The target is a DUF2789 domain-containing protein.

Target sequence: MEKSFHRFTDLFAQLGLASDPASIEAFLRNHSPLPDDVRLADAPFWTASQSALLREEIQEDADWAEVVDQLNAALRGPVA

Starting minibinder sequence: EELERLIRRMSEEEAAEFIEHIIEVFREGIERGLSEEDAERFRRFFFRVMRIVRKKFGGREVFLELRREFMELAREYEAR

Predicted starting complex, target first:
């Protein structure tokens, strides 16, 4: 099992976003729901650099797979 | 191809220094008034480098820190 566990704070920091809990909660509230037919990286609220980071780096990196799944779930509403 | 061969010969420390230099060049370009088209090309180059480095060295903390620094700089540029 790998030692590289990433959390929302780590992901938001990589995206250049405020990563405190209140800021993360506000972000999720303000941009939920993301439609099921829109890829995470293609969401309209990312800057060009944020979209590129997700598409080119994060979504191809297994170390980030779990937190990416969590972000997808949080943005798309109740997903069990 | 040429970039991948270059990085393949680098140590982890040399790769970090190379990336630091890339970030410095980006900062200087922003100060001089980088066009959006040139910024996009620079961003694509940066992430191509990061992908090659990740494949060779893994997700080392030093490279995550450098990527965060690049993203903060990119956000400043995009806020102009």
């Amino acid at each position: 099992m790998e030692k590289s566990f990433h959390r929302f704070t780590d992901l938001f920091a990589q995206l250049g976003l405020a990563s405190d809990p209140a800021s993360i909660e506000a972000f999720l509230r303000n941009h939920s729901p993301l439609p099921d037919d829109v890829r995470l990286a293609d969401a309209p609220f990312w800057t060009a650099s944020q979209s590129a980071l997700l598409r080119e780096e994060i979504q191809e990196d297994a170390d980030w797979a779990e937190v990416v799944d969590q972000l997808n779930a949080a943005l798309r509403g109740p997903v069990a | 191809e040429e970039l991948e061969r270059l990085i393949r010969r680098m140590s982890e420390e040399e790769a970090a220094e190379f990336i630091e230099h890339i970030i410095e060049v980006f900062r200087e370009g922003i100060e001089r008034g980088l066009s959006e088209e040139d910024a996009e090309r620079f961003r694509r180059f940066f992430f191509r480098v990061m992908r090659i480095v990740r494949k060779k060295f893994g997700g080392r903390e030093v490279f995550l820190e450098l990527r965060r620094e690049f993203m903060e700089l990119a956000r400043e540029y995009e806020a102009r």

All structures here are computed, and every effect on binding is judged from those models rather than measured.

The first mutant, Arg43→Leu with Arg54→His, is predicted to bind about as tightly as the starting design, which remains the baseline. Both positions lie on binder helix 3. Arg43 rests against target Ala48 and Ser49, and leucine keeps only the Ser49 contact. Arg54 forms a salt bridge with target Glu57 and leans on Asp61, whereas histidine hardly reaches either, so that bridge appears dispensable.

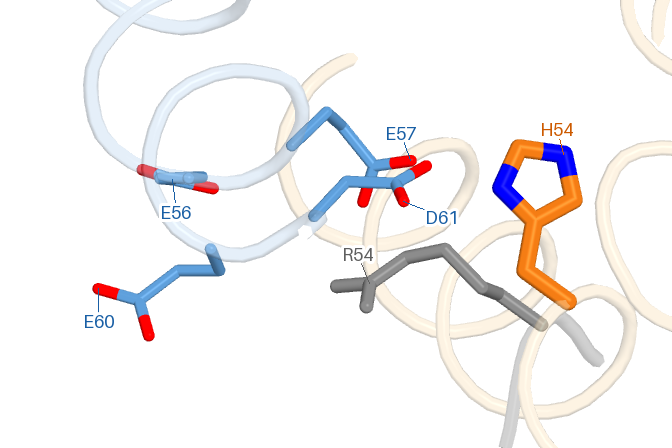
Binder Arg54→His, with the old side chain in gray, the new one in orange, and target Glu56, Glu57, Glu60 and Asp61 in blue. The close-ups each come from a single predicted structure, whose polar contacts are dashed; the text goes by what most predictions agree on, which may be fewer bonds.

Arg54→Lys with Arg75→His leaves predicted affinity essentially unchanged and is not kept. Lysine preserves the positive charge but pairs with target Asp61 and Asp63 instead of Glu57. On binder helix 4, His75 gives up the arginine's hydrogen bond to the target Gly16 backbone and only grazes Thr47.

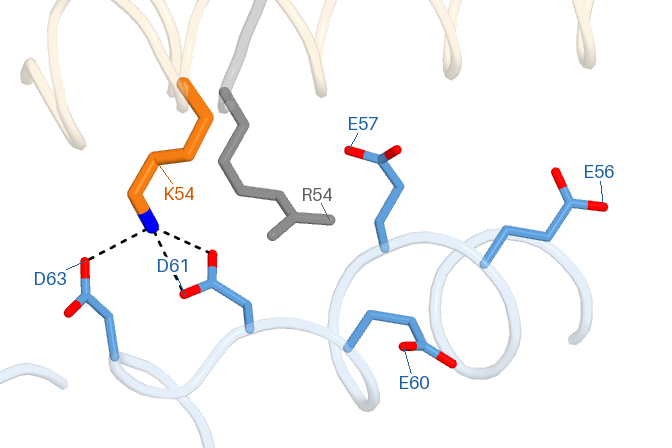
Binder Arg54→Lys beside target Glu57, Asp61 and Asp63.

With Phe47→Met, Leu64→Ala and Arg75→Gln, the binder is predicted to bind far more weakly. In the baseline, Phe47 on helix 3 lies against target Ala52, Leu53 and Glu57, while Leu64 on helix 4 touches target Trp64 and hydrogen-bonds through its backbone to Gln14. The mutant cannot be placed reliably on the target. Loss of nonpolar packing on both helices is a plausible cause, though no mutation is isolated.

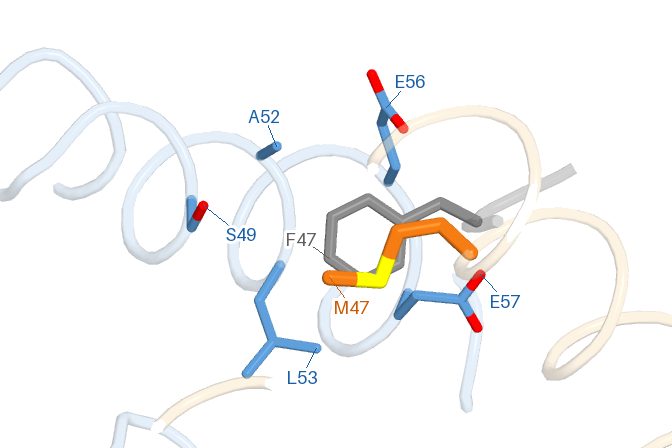
Binder Phe47→Met with target Ala52, Leu53 and Glu57.

Predicted affinity is far lower for Phe47→Trp with Arg67→Tyr. Arg67, on binder helix 4, hydrogen-bonds to target Gln14, lies along Leu53 and pairs with Glu57. Tyrosine cannot supply that charge, and tryptophan may crowd the same Leu53 and Glu57 surface. Both ideas rest on the old contacts, because the mutant has no dependable bound model.

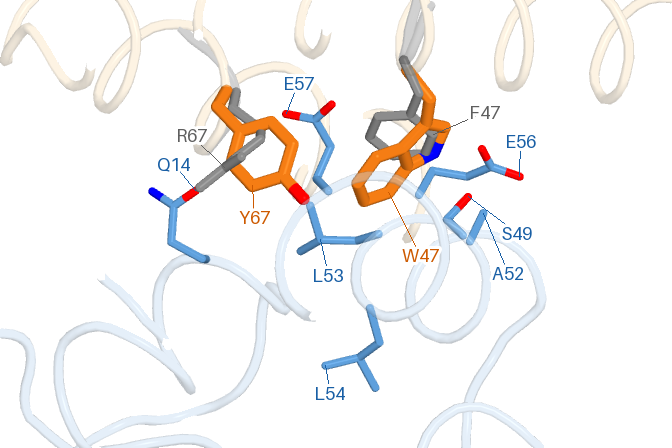
Binder Arg67→Tyr and Phe47→Trp, laid onto the baseline pose, near target Gln14, Ala52, Leu53 and Glu57.

Combining Arg43→Lys, Arg67→Asp and Ala74→Phe sharply lowers predicted affinity. The binding position becomes uncertain. In the old arrangement, aspartate would put a negative charge near target Glu57, where arginine makes a salt bridge. Binder Ala74 on helix 4 only brushes target Ser49, and whether a ring fits there cannot be separated from the other mutations.

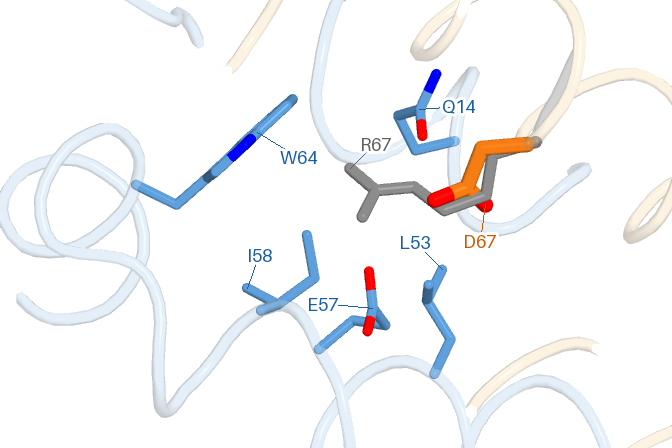
Binder Arg67→Asp, laid onto the baseline pose, with target Gln14, Leu53 and Glu57.

The mutant carrying Phe47→Lys and Arg54→Lys is predicted to bind much more weakly. No convincing complex emerges. Since Lys54 is tolerated in an earlier mutant, suspicion falls on Lys47: a flexible, charged side chain is probably a poor cover for target Ala52 and Leu53, despite the acidic residues nearby.

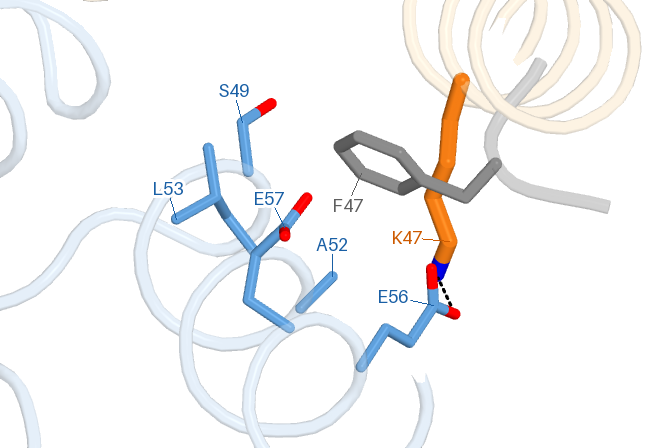
Binder Phe47→Lys near target Ala52, Leu53, Glu56 and Glu57.

Phe47→Met, Arg68→Lys and Arg75→Lys together give lower predicted affinity. The mutations look conservative, yet the binder's placement is unresolved. They alter the ring against target Ala52 and Leu53, the helix 4 contact between Arg68 and target Ala13, and the hydrogen bond donor to target Gly16. Losing the ring may matter most, but its share is unknown.

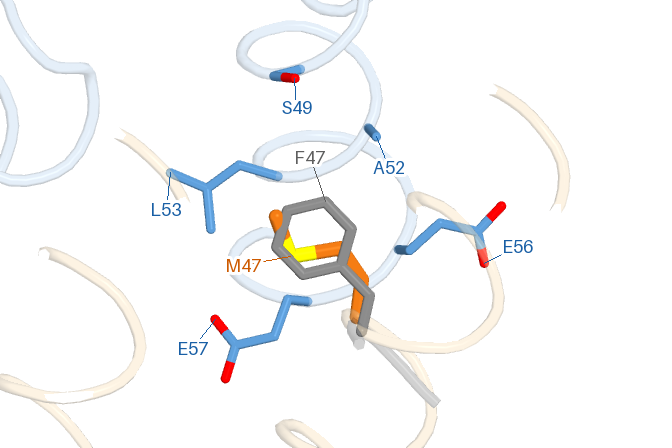
Binder Phe47→Met alongside target Ser49, Ala52, Leu53 and Glu57.

Arg75→Gln with Glu78→Thr makes little difference to predicted affinity, and the baseline stands. Gln75 sits against target Gly16 and Gln50 and hydrogen-bonds to Thr47 and Gln50. Near the end of helix 4, Thr78 still touches target Thr47 but loses the glutamate's hydrogen bonds to Thr47 and Ser49. Gains may offset losses, or neither set of bonds may contribute much.

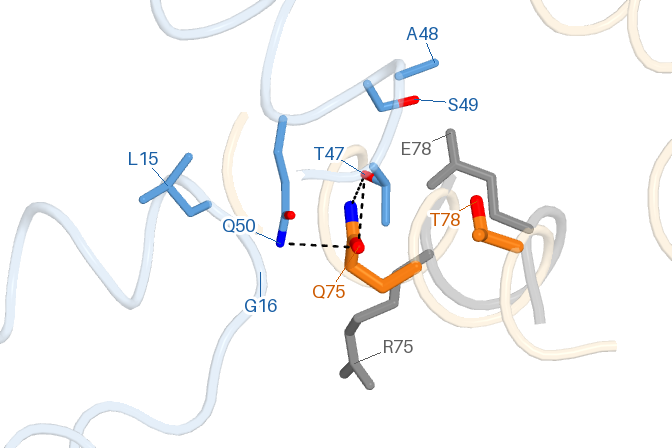
Binder Arg75→Gln and Glu78→Thr with target Gly16, Thr47, Ser49 and Gln50.

For Arg43→Lys, Phe47→Leu and Ala74→Lys, predicted affinity is about level with the baseline, and the mutations are set aside. The binder adopts a different pose, in which neither lysine holds a lasting contact and Leu47 just reaches target Glu57. The result therefore does not show that leucine can replace phenylalanine in the original interface.

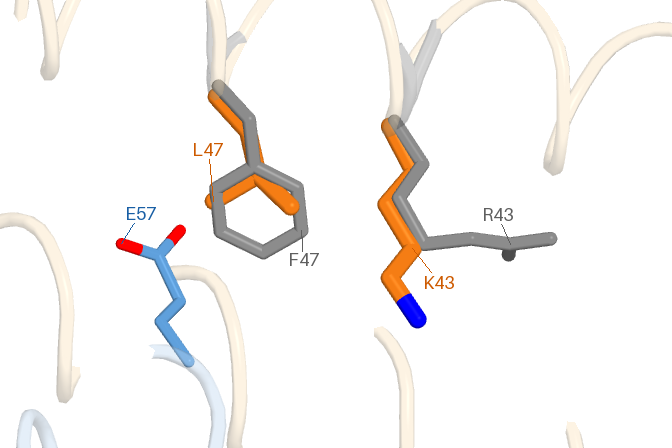
Binder Phe47→Leu and Arg43→Lys, with the old binder laid onto the new pose and target Glu57 drawn.

A mutant with Arg43→Asn, Phe47→Met and Arg67→Glu is predicted to bind far more weakly. Its docking is too uncertain to describe new contacts. Binder Phe47 and Arg67 normally converge on target Leu53 and Glu57, so removing the ring while reversing the charge probably undermines that shared patch.

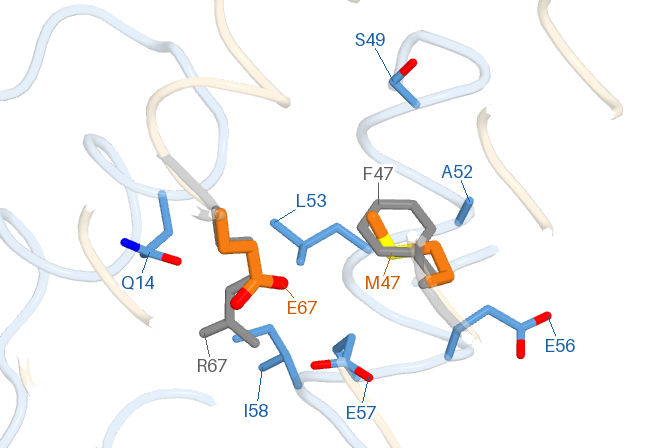
Binder Phe47→Met and Arg67→Glu, laid onto the baseline pose, near target Gln14, Ala52, Leu53 and Glu57.

Ala39→Phe alone is predicted to bind more tightly and becomes the baseline. The helix 3 alanine has no regular contact with the target, and the ring only skims target Ser49, so direct packing explains little. Elsewhere, binder Arg43 gains a hydrogen bond to target Ser49, binder Arg51 trades a backbone hydrogen bond for a salt bridge with target Glu57, and binder Leu64 settles against target Gln14. The larger side chain may help by subtly reseating the helices.

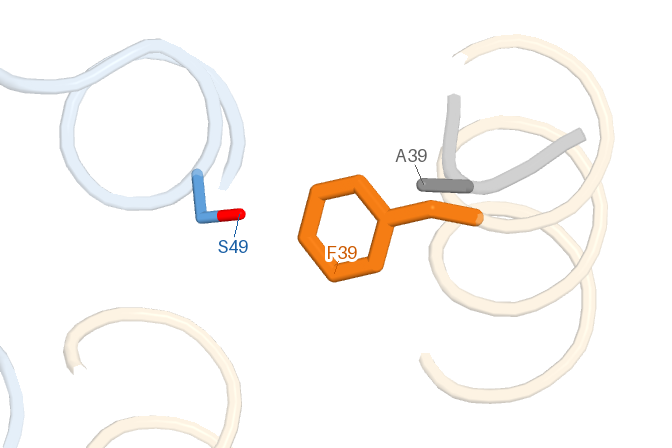
Binder Ala39→Phe near target Ser49.

Against this baseline, Arg51→Ser, Ala74→Ser and Arg75→Leu lower predicted affinity. On helix 3, Ser51 replaces salt bridges to target Glu56 and Glu57 with a backbone hydrogen bond to Glu57. Ser74, like alanine, scarcely meets target Ser49. Leu75 lies against target Gly16, Thr47 and Gln50 without the arginine's hydrogen bond, and binder Met71 loses touch with target Gln14. The combined loss of polar interactions may be responsible.

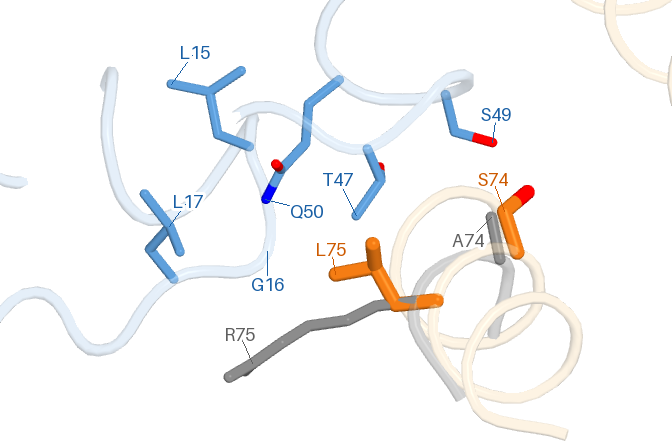
Binder Arg75→Leu and Ala74→Ser with target Gly16, Thr47, Ser49 and Gln50.

Glu40→Ala has no appreciable effect on predicted affinity and is not carried forward. Neither side chain at this helix 3 position engages the target consistently. Binder Phe47 picks up a contact with target Glu56, without evident benefit.

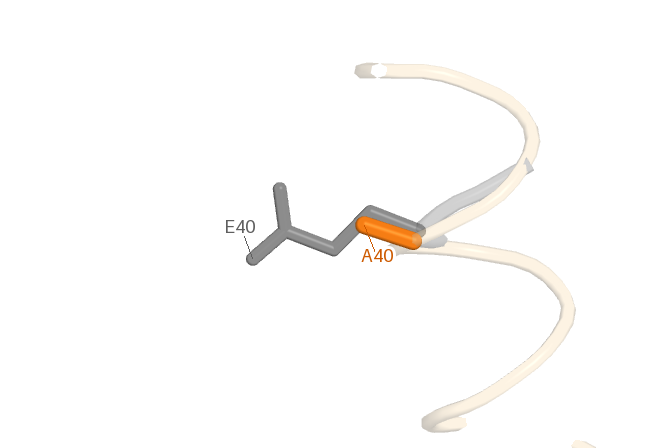
Binder Glu40→Ala, with no target residue close enough to be drawn.

Predicted affinity holds steady with Arg54→Lys and Glu65→Asp, so the baseline is unchanged. Arg54 here bridges to target Glu57 and Asp61, and lysine again takes Asp61 and Asp63. This acidic cluster seems to accept either positive side chain. Position 65, on binder helix 4, makes no persistent target contact before or after.

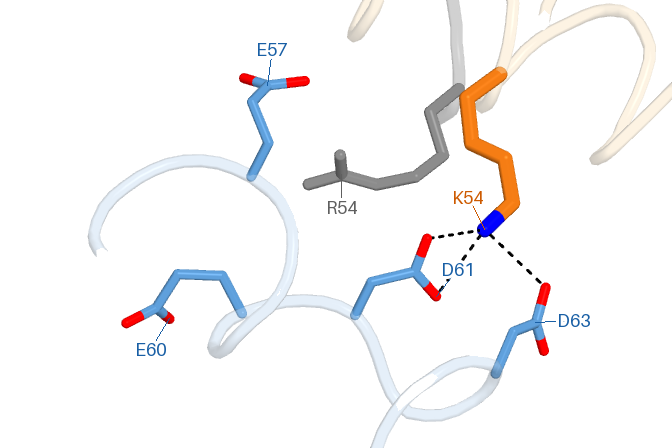
Binder Arg54→Lys among target Glu57, Glu60, Asp61 and Asp63.

Met50→Phe with Arg68→Met is predicted to bind more weakly. The contacts do not explain why: position 50 on helix 3 stays marginally in touch with target Glu57, and Met68 rests on target Ala13 as arginine does. Removing a positive charge opposite an acidic target is one possible cause.

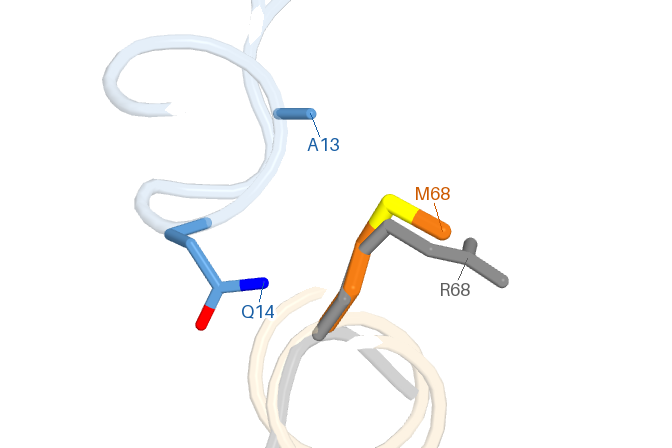
Binder Arg68→Met beside target Ala13 and Gln14.

Arg54→Lys, Glu72→Gln and Arg75→Gly give higher predicted affinity, and all three join Phe39 in the baseline. Lys54 pairs with target Asp61 and Asp63, as it does in mutants that show no gain. On helix 4, Gln72 remains at the fringe of target Gly16, and Gly75 abandons the hydrogen bond to that residue's backbone. The benefit may come from removing a negative charge at 72 or a long side chain at 75, but no new contact accounts for it.

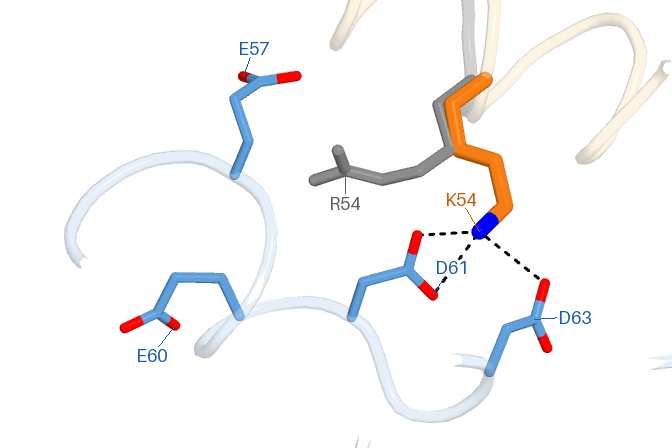
Binder Arg54→Lys with target Glu57, Glu60, Asp61 and Asp63.

With Glu1→Ser and Leu64→Tyr, the binder is predicted to bind far more tightly, and this mutant becomes the baseline. Leu64 in the preceding baseline offers only a backbone hydrogen bond to target Gln14. Tyrosine keeps that bond, nestles against target His6, Gln14 and Trp64, and hydrogen-bonds to Trp64. A ring with a polar tip suits such aromatic and polar neighbours. Binder Gly59, in the nearby loop, also gains a backbone-to-backbone hydrogen bond with target Lys3. Binder position 1 has no stable target contact in either form, so tyrosine is the likelier cause, although it is not tested alone.

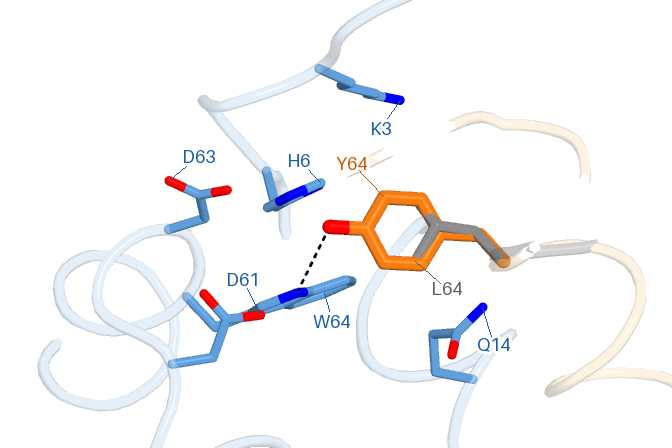
Binder Leu64→Tyr with target Lys3, His6, Gln14 and Trp64.

Arg51→His is predicted to bind about as well as this baseline and is not adopted. Histidine loses the salt bridge to target Glu57, and binder Phe47 no longer meets target Glu56. That bridge seems to add little here, perhaps because binder Arg67 also pairs with Glu57.

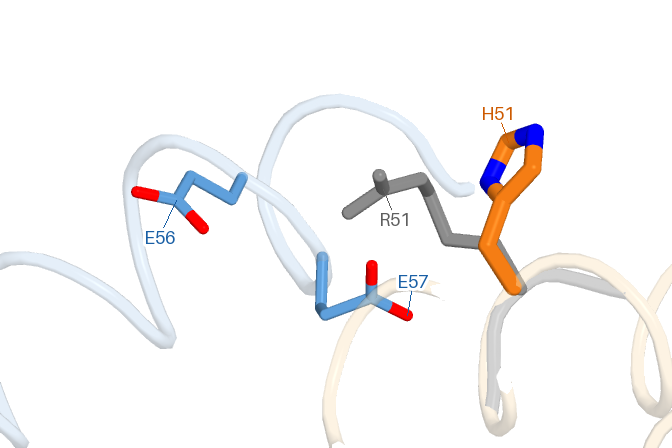
Binder Arg51→His near target Glu56 and Glu57.

Predicted affinity falls steeply with Arg43→Tyr and Phe47→Arg. Tyr43 touches target Ser49 and hydrogen-bonds to its backbone, but lacks the arginine's packing against Ala48 and Ala52. Arg47 forms a salt bridge with target Glu56 in place of the ring's broad contact with Ala52, Leu53, Glu56 and Glu57. The bond between binder Gly59 and target Lys3 also disappears. A new charge pair apparently cannot make up for what is lost.

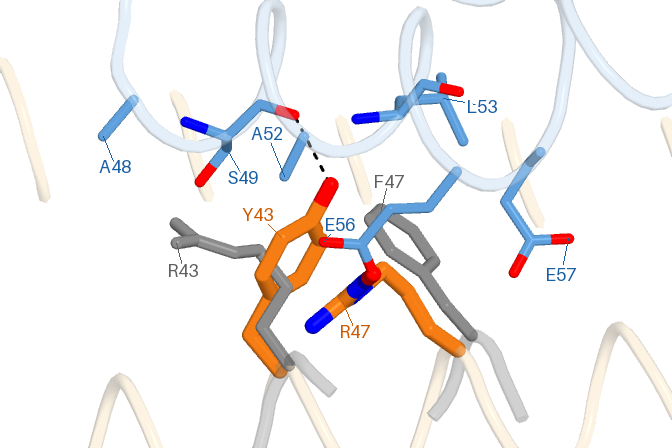
Binder Phe47→Arg and Arg43→Tyr with target Ala48, Ser49, Ala52, Leu53 and Glu56.

The best design carries Glu1→Ser, Ala39→Phe, Arg54→Lys, Leu64→Tyr, Glu72→Gln and Arg75→Gly. It is predicted to bind far more tightly than the starting design, and its interface is modelled with confidence.

Final sequence: SELERLIRRMSEEEAAEFIEHIIEVFREGIERGLSEEDFERFRRFFFRVMRIVKKKFGGREVFYELRREFMQLAGEYEAR

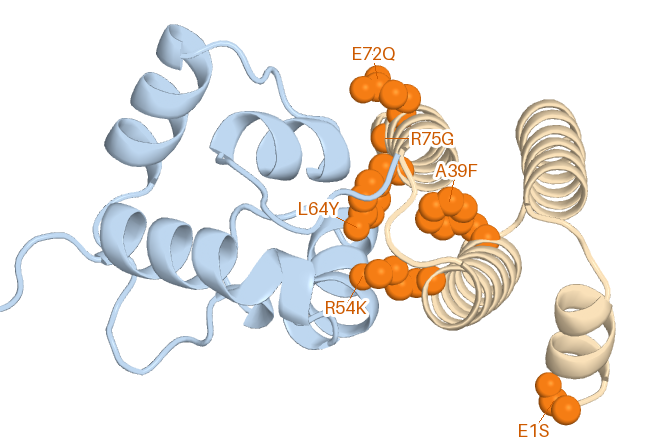
The whole final complex, with the target in pale blue, the binder in pale orange and side chains that differ from the start as orange spheres.

The predictions favor a binder that presents helices 3 and 4 with two aromatic anchors: Phe47 over target Ala52 and Leu53, and Tyr64 against target His6, Gln14 and Trp64. Between them, binder Arg67 ties together target Gln14, Leu53 and Glu57. Binder Met71 adds nonpolar contact with target Leu15 and Leu53, though no mutant tests it. Phenylalanine is favored over alanine at binder position 39, apparently for indirect reasons.

The rim is more permissive. Lysine or arginine at binder position 54 complements the acidic cluster around target Asp61, binder Arg43 and Glu78 hydrogen-bond to target Ser49, and the backbone of binder Gly59 and Glu61 engages the target's first three residues. The salt bridges from binder positions 51 and 54 can each be lost with little predicted cost, and position 75 needs no side chain.

The predictions argue against replacing binder Phe47, especially with a charged residue, and against an acidic or aromatic residue in place of Arg67. Those mutations are seen only in combinations, but every such mutant either has lower predicted affinity or moves to another pose. Keeping binder Arg68 is also prudent, since both mutants that replace it are predicted to bind more weakly.